Q: The target is a putative acetyltransferase protein: MTWTIRPPRAEDQEALADIYLSVRRETFVWVDPGKFHREDFAAHTNGETIFVCEHADGRLAGFLSLWPEDDFIHMLYISSEFQGVGAGTALLRSLPQWPQHKYRLKCLVNNRRAKAFYLSHGFQVTGNGASPEGDYEELSFFPV

The starting binder is a nanobody, numbered sequentially along its chain: EVQLVESGGGLVQAGGSLRLSCVASGIIVKNYMMAWYRQPPGNERDWVATIANEYISYADSVKGRFTVSRDNAKNTLYLQMNSLEPEDTATYYCWDFPRNIWGQGTLVTVSS

Structure prediction before any mutation:
Amino acid sequence: MTWTIRPPRAEDQEALADIYLSVRRETFVWVDPGKFHREDFAAHTNGETIFVCEHADGRLAGFLSLWPEDDFIHMLYISSEFQGVGAGTALLRSLPQWPQHKYRLKCLVNNRRAKAFYLSHGFQVTGNGASPEGDYEELSFFPV
Amino acid sequence: EVQLVESGGGLVQAGGSLRLSCVASGIIVKNYMMAWYRQPPGNERDWVATIANEYISYADSVKGRFTVSRDNAKNTLYLQMNSLEPEDTATYYCWDFPRNIWGQGTLVTVSS
Repeated sequence: MTWTIRPPRAEDQEALADIYLSVRRETFVWVDPGKFHREDFAAHTNGETIFVCEHADGRLAGFLSLWPEDDFIHMLYISSEFQGVGAGTALLRSLPQWPQHKYRLKCLVNNRRAKAFYLSHGFQVTGNGASPEGDYEELSFFPV
Repeated sequence: EVQLVESGGGLVQAGGSLRLSCVASGIIVKNYMMAWYRQPPGNERDWVATIANEYISYADSVKGRFTVSRDNAKNTLYLQMNSLEPEDTATYYCWDFPRNIWGQGTLVTVSS
């Protein structure tokens, strides 16, 4: 047994906010880290569908947020201590109908590690745009 | 359109077993993340178990005693509950992610 995939509980909110804050500060080094706040998790995920990846020892390894009506993966965040050990893959593979369903996301151009992760899972570049955090590419997964 | 109908609840003595069913319409159970929750009397709903593709997960309080399964031919999700204890007394709900749709619930009462 490696990963527990489940909806969030009330007691998870502090840990999820910590993951969101710390990973953004570590990953988006081209953005002023003072622009990332602990309150951002609740504000940015309000009304979204979230599920968490929990390690066997009870620590949260990461989470995914989804806009299911748009097939849109809004967020996929993995705590730095759990990166590279399969938590992100587990969250992707737990998505409804994966791999027989289309999904899309926006990935900042400067976030090379995230892009490599998505490409390795069969996502393709399908568009681009700009945001306050920088230029991004739209990445899409098409059903196999 | 999408409906989830739970059944199989009832009165059982401690140590006993029950199997709950959740019959789905408007979705195909095989393709969706489904979960079991329970609401003990006077309390909030608690997560019990999730099935998401190849990932099956259980709350610590039921691990080893409860088993989730599905029958794709009948479009039905099951919760097999063994070694029941009085604290398992609750209304049990199945839940459809990502549509956030709940069934009506089925009451399980475990007497000591």

A: Every structure and outcome here is predicted, and nothing comes from measurement.

Q: The first step is E54D, in the binder's CDR2, where E54 has no steady contact with the target. Is the variant predicted to bind more tightly or more loosely than its parent, the best design so far?

A: More loosely, so the parent stays. D54 cannot be placed with confidence, and the contacts do not explain why shortening this acidic side chain matters.

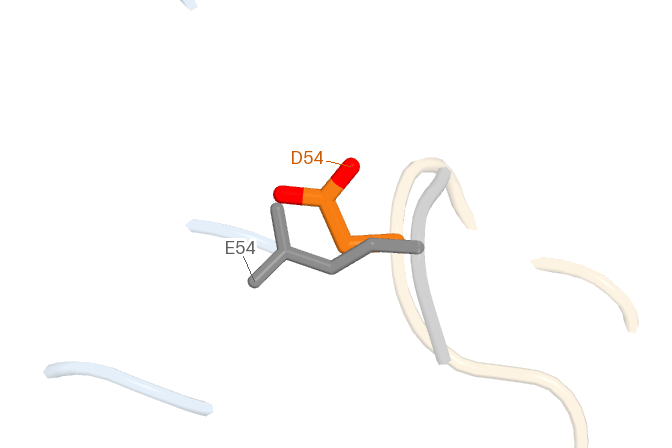
E54D, with the old side chain gray and the new one orange; target residues, blue in close-ups, are too distant to appear here. In every panel, a dashed line is a polar contact in that particular model; the discussion ignores those that don't recur across predictions.

Q: Next door, Y55 rests against the target's strand residue I5 and helix residues A90, R93 and S94. Does Y55H make a better or a worse binder?

A: A far worse one by prediction, with no reliable pose. Histidine is smaller and more polar, so it probably covers this patch between strand and helix less well.

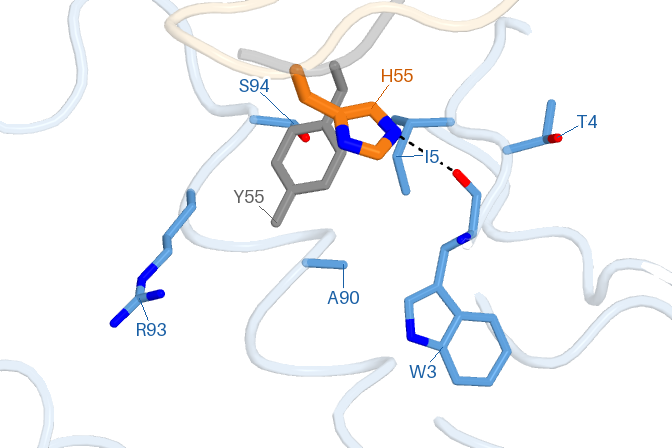
Y55H beside target residues I5, A90, R93 and S94.

Q: Y55T trades the same ring for a short side chain that also carries a hydroxyl. Does that make the association less stable?

A: Yes, the computed association is much less stable. The new contacts are uncertain, but threonine likely cannot reach across the surface that tyrosine spans.

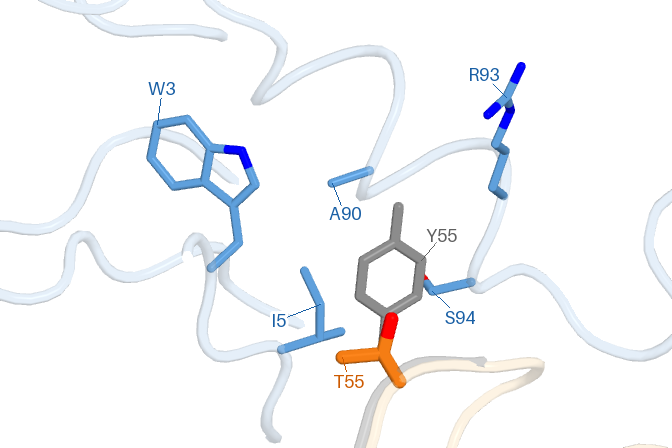
Y55T laid onto the parent's pose, with target residues I5, A90, R93 and S94.

Q: Y55V offers that patch a purely hydrophobic side chain. Is modelled binding tighter or looser?

A: Far looser, and no dependable pose emerges. Valine could suit the target's I5 and A90 chemically, which suggests that hydrophobicity without the ring's length and flat face is insufficient.

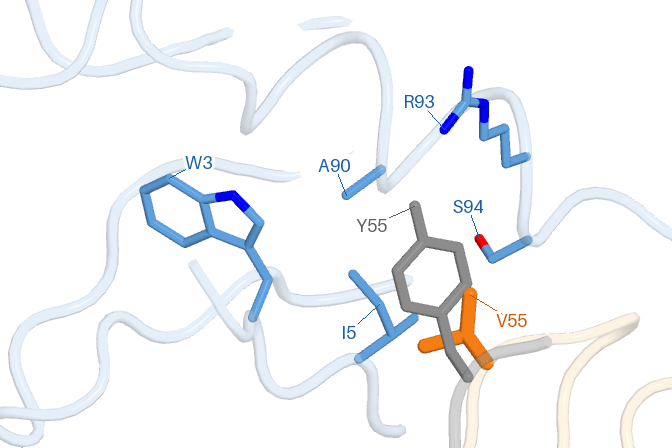
Y55V near target residues W3, I5, A90, R93 and S94.

Q: In CDR3, P98 lies against the target's P68 and P96. Is the binder better or worse with P98D?

A: It is predicted to be much worse. The bound geometry is unresolved, but a carboxylate beside two nonpolar proline rings would plausibly lose water without gaining a charged partner.

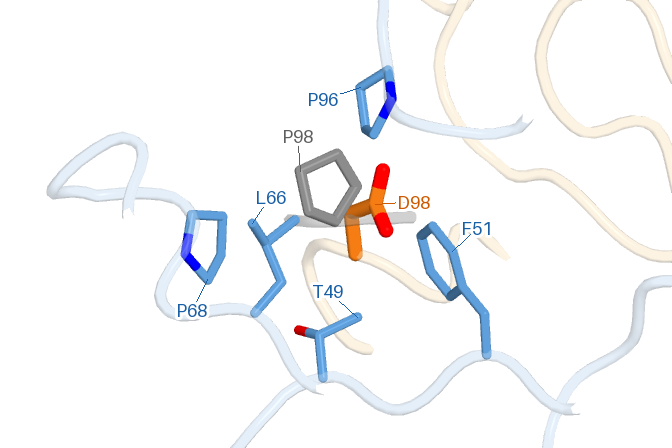
P98D among target residues T49, F51, L66, P68 and P96.

Q: S57 in CDR2 touches the target's T4 and hydrogen bonds to the backbone of its I5. Does S57D destabilize the complex?

A: Yes, the predicted loss is large, and the variant has no convincing pose. Serine's hydroxyl can donate a hydrogen bond, whereas the larger, charged aspartate only accepts, which may suit this strand poorly.

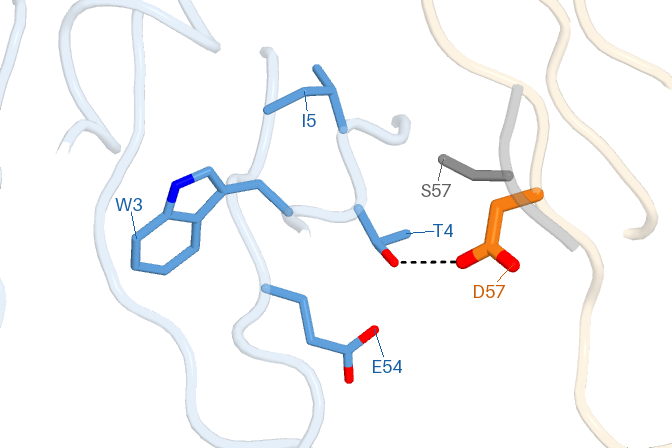
S57D with target residues W3, T4, I5 and E54.

Q: Y55R puts a long, positive side chain where tyrosine meets the target's I5 and the helix. Does the grip tighten or loosen?

A: It is expected to loosen greatly. No contacts can be assigned with confidence. Flexible arginine probably replaces a rigid ring badly, and the target's R93 may also repel it.

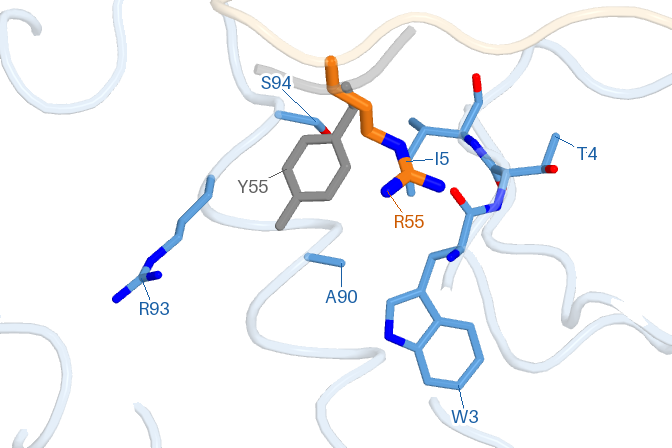
Y55R laid onto the parent's pose, near target residues I5, A90, R93 and S94.

Q: A52 in CDR2 sits against the target's S94. Does A52F improve or worsen the binder?

A: It worsens predicted binding sharply and leaves the pose uncertain. A phenyl ring likely needs more room than there is at the end of the target's helix.

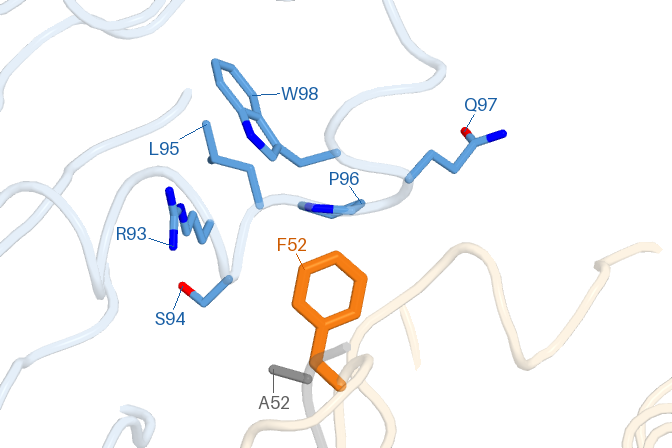
A52F laid onto the parent's pose, alongside target residues R93 through W98.

Q: M33 in CDR1 contacts the target's F51. Is the association less stable with M33Y?

A: Yes, much less stable in the prediction, with no trustworthy placement. Although aromatic rings can stack, methionine can bend to fit against the target's F51 in a way that the bulkier tyrosine may not.

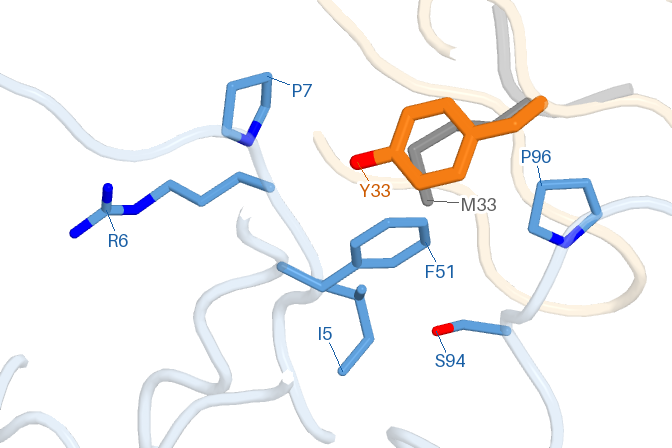
M33Y with target residues I5, P7, F51 and P96.

Q: N53 in CDR2 hydrogen bonds to the target's backbone at R93 and L95. Does N53L bind more tightly or more loosely?

A: Far more loosely, as modelled, and without a clear pose. Leucine is similar in size but lacks the amide, so losing those hydrogen bonds is the likely cause.

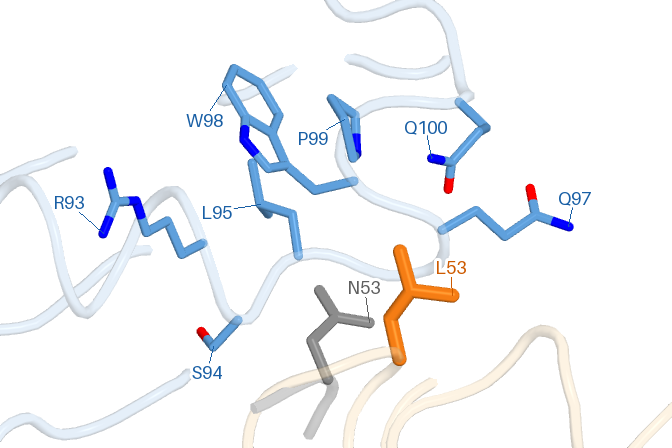
N53L beside target residues R93, S94, L95, Q97 and W98.

Q: F97 in CDR3 nestles among the target's T49, F51, L66 and P96. Does F97H give a better or a worse binder?

A: A worse one, according to the prediction. Where histidine settles is unclear, but its smaller, polar ring presumably matches this largely hydrophobic surface less well.

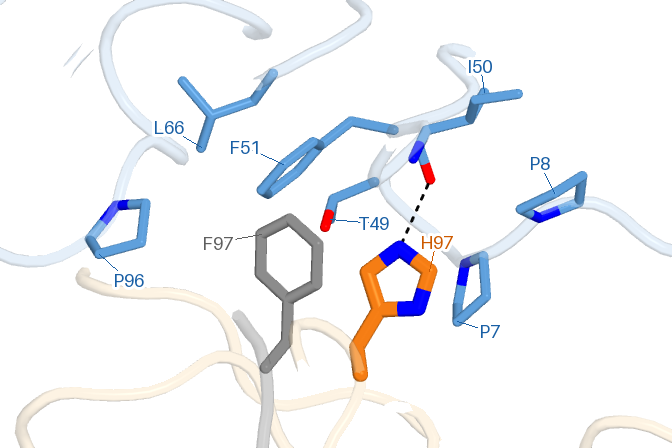
F97H among target residues P7, T49, F51, L66 and P96.

Q: Y55W enlarges the ring that meets the target's I5, A90, R93 and S94. Does the complex lose stability?

A: Yes, computed stability falls steeply, again with no reliable pose. Since smaller, charged and larger replacements all fare badly, the site seems to favor tyrosine's particular shape, perhaps together with its hydroxyl.

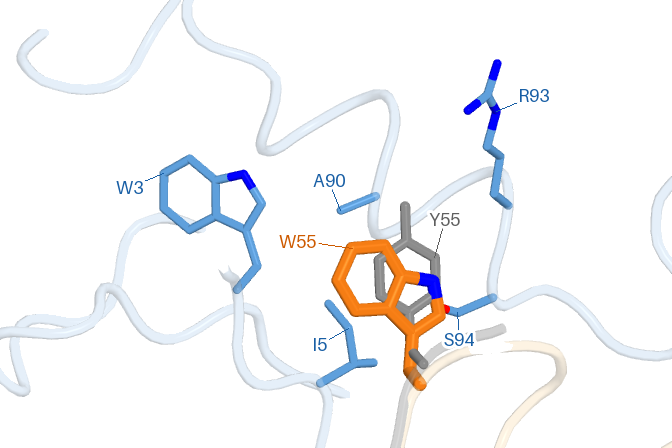
Y55W near target residues W3, I5, A90, R93 and S94.

Q: S57F replaces the serine lying along the target's T4 and I5 with an aromatic residue. Is binding tighter or looser?

A: It is predicted to be looser, and the ring's contacts remain uncertain. The penalty is milder than with aspartate, but both results suggest that a small hydroxyl side chain suits this stretch of target backbone.

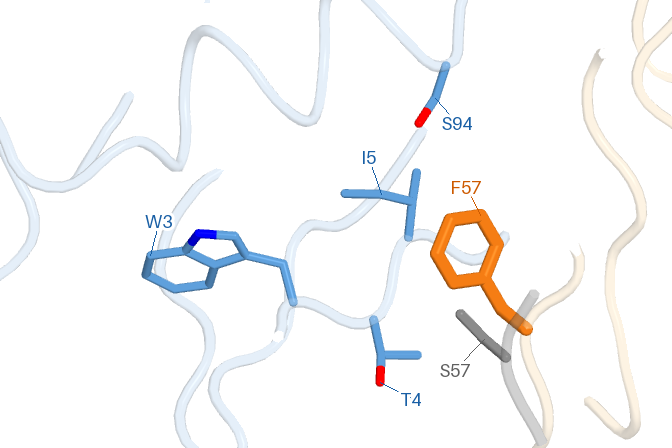
S57F with target residues W3, T4, I5 and S94.

Q: T50 in CDR2 only grazes the target's I5, R6 and P7. Is the binder better or worse for T50Y?

A: Its modelled binding is far worse, with no well-defined pose. Light contact need not mean spare room, and tyrosine may push the target's strand away.

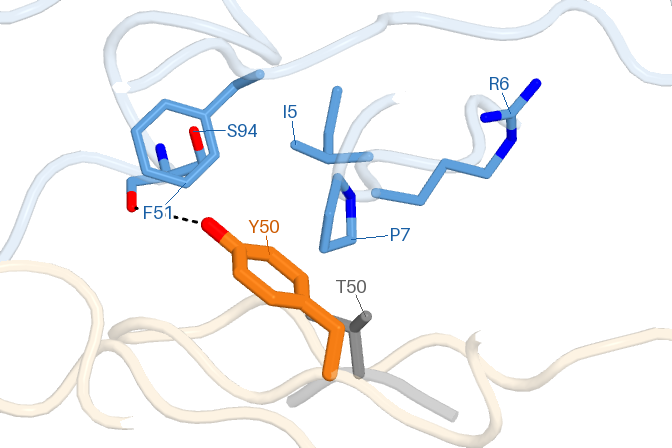
T50Y beside target residues I5, R6, P7 and F51.

Q: I56 in CDR2 makes no lasting contact with the target. Does I56L make the association less stable?

A: No, predicted stability is about the same, and the starting design remains the parent. L56 also stays out of steady contact, which probably explains why the change in branching is tolerated.

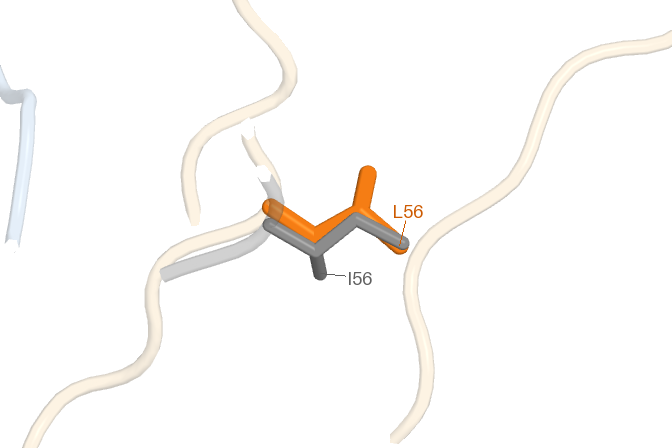
I56L, with no target residue near enough to draw.

Q: N31 in CDR1 leans on the target's Q97, and their backbones share a hydrogen bond. Does N31F bind more tightly or more loosely?

A: More tightly in the prediction, so it becomes the parent. F31 itself has no steady target contact. Elsewhere, the binder's T50 now meets the target's I5 and its P98 meets the target's T49, while its A52 leaves the target's S94. The benefit may come from a shift in how the binder sits, though the contacts do not establish that.

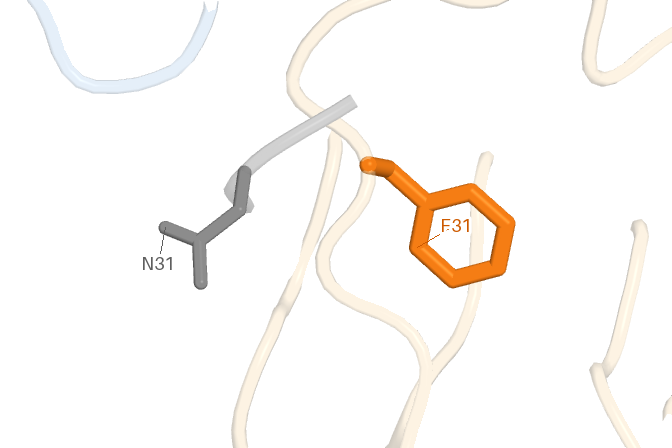
N31F, with the old binder laid onto the new pose and no target residue close enough to show.

Q: In this parent, the binder's P98 rests on the target's strand residue T49. Does adding P98G make a better or a worse binder?

A: A better one by prediction, and the substitution is carried forward. The G98 backbone hydrogen bonds to the target's T49. The binder's A52 gains contact with the target's F51, and its N53 bonds to the backbone of the target's Q97, while its T50 loses the target's I5. Glycine has flexibility and a backbone NH that proline lacks, without aspartate's charge or bulk, which may let the loop settle against the strand.

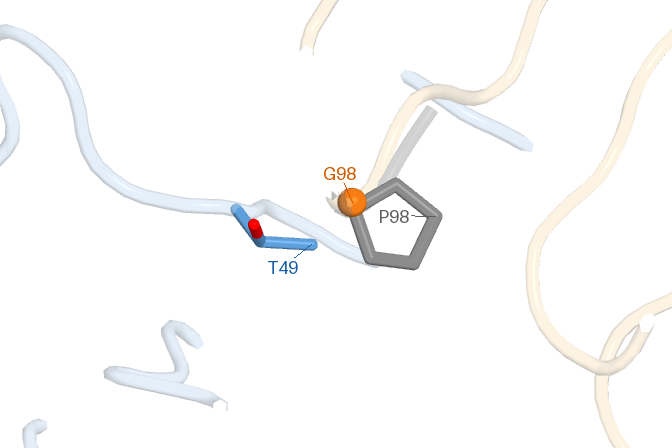
P98G next to target residue T49.

Q: The binder's F97 now touches the target's P7, T49 and F51. Does F97R make the association less stable?

A: Yes, it is computed to be far less stable, so phenylalanine stays. Arginine has no dependable placement. Together with the histidine result, this suggests that the patch prefers a nonpolar ring to polar or charged groups.

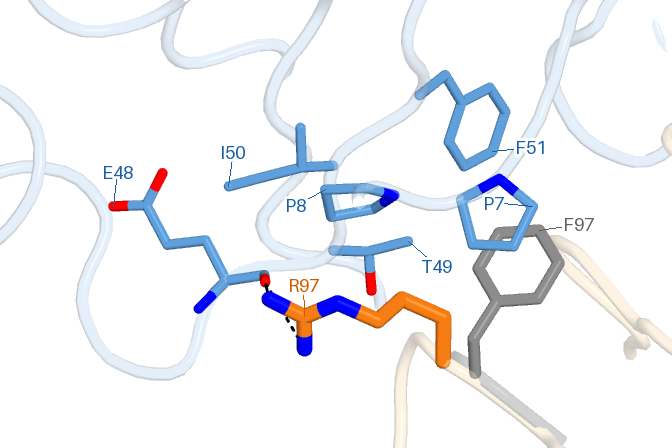
F97R among target residues P7, E48, T49 and F51.

Q: Which design comes out best overall?

A: The one carrying N31F and P98G, which is predicted to bind far better than the start, with moderate confidence in its modelled interface. Its sequence is: EVQLVESGGGLVQAGGSLRLSCVASGIIVKFYMMAWYRQPPGNERDWVATIANEYISYADSVKGRFTVSRDNAKNTLYLQMNSLEPEDTATYYCWDFGRNIWGQGTLVTVSS

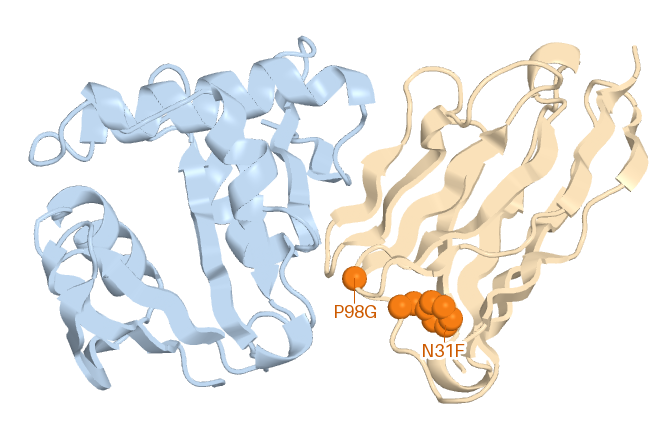
The whole final complex, with the target pale blue, the binder pale orange and the N31F and P98G substitutions as orange spheres.

Q: What does this target want from a binder?

A: The predictions favor two aromatic anchors: Y55 across the target's I5 and the helix bearing A90, R93 and S94, and F97 against the target's P7, T49 and F51. They also favor small, neutral groups for hydrogen bonding. The binder's N53 engages the target's backbone at R93, L95, Q97 and W98, its S57 does so at I5, and its G98 backbone bonds to the target's T49.

Flexible M33 on the binder suits the target's F51 and P96. The binder's W47 and W95 cover the target's N-terminal stretch, although no substitution tests them. Phenylalanine is preferred at binder position 31 for reasons that seem indirect, and glutamate is preferred to aspartate at 54, which touches the target's R93 in the final model.

The predictions argue against aromatic bulk at binder positions 33, 50, 52 and 57, aspartate at 57 or 98, losing the amide at 53, and giving up the native fit of Y55 or the nonpolar ring of F97.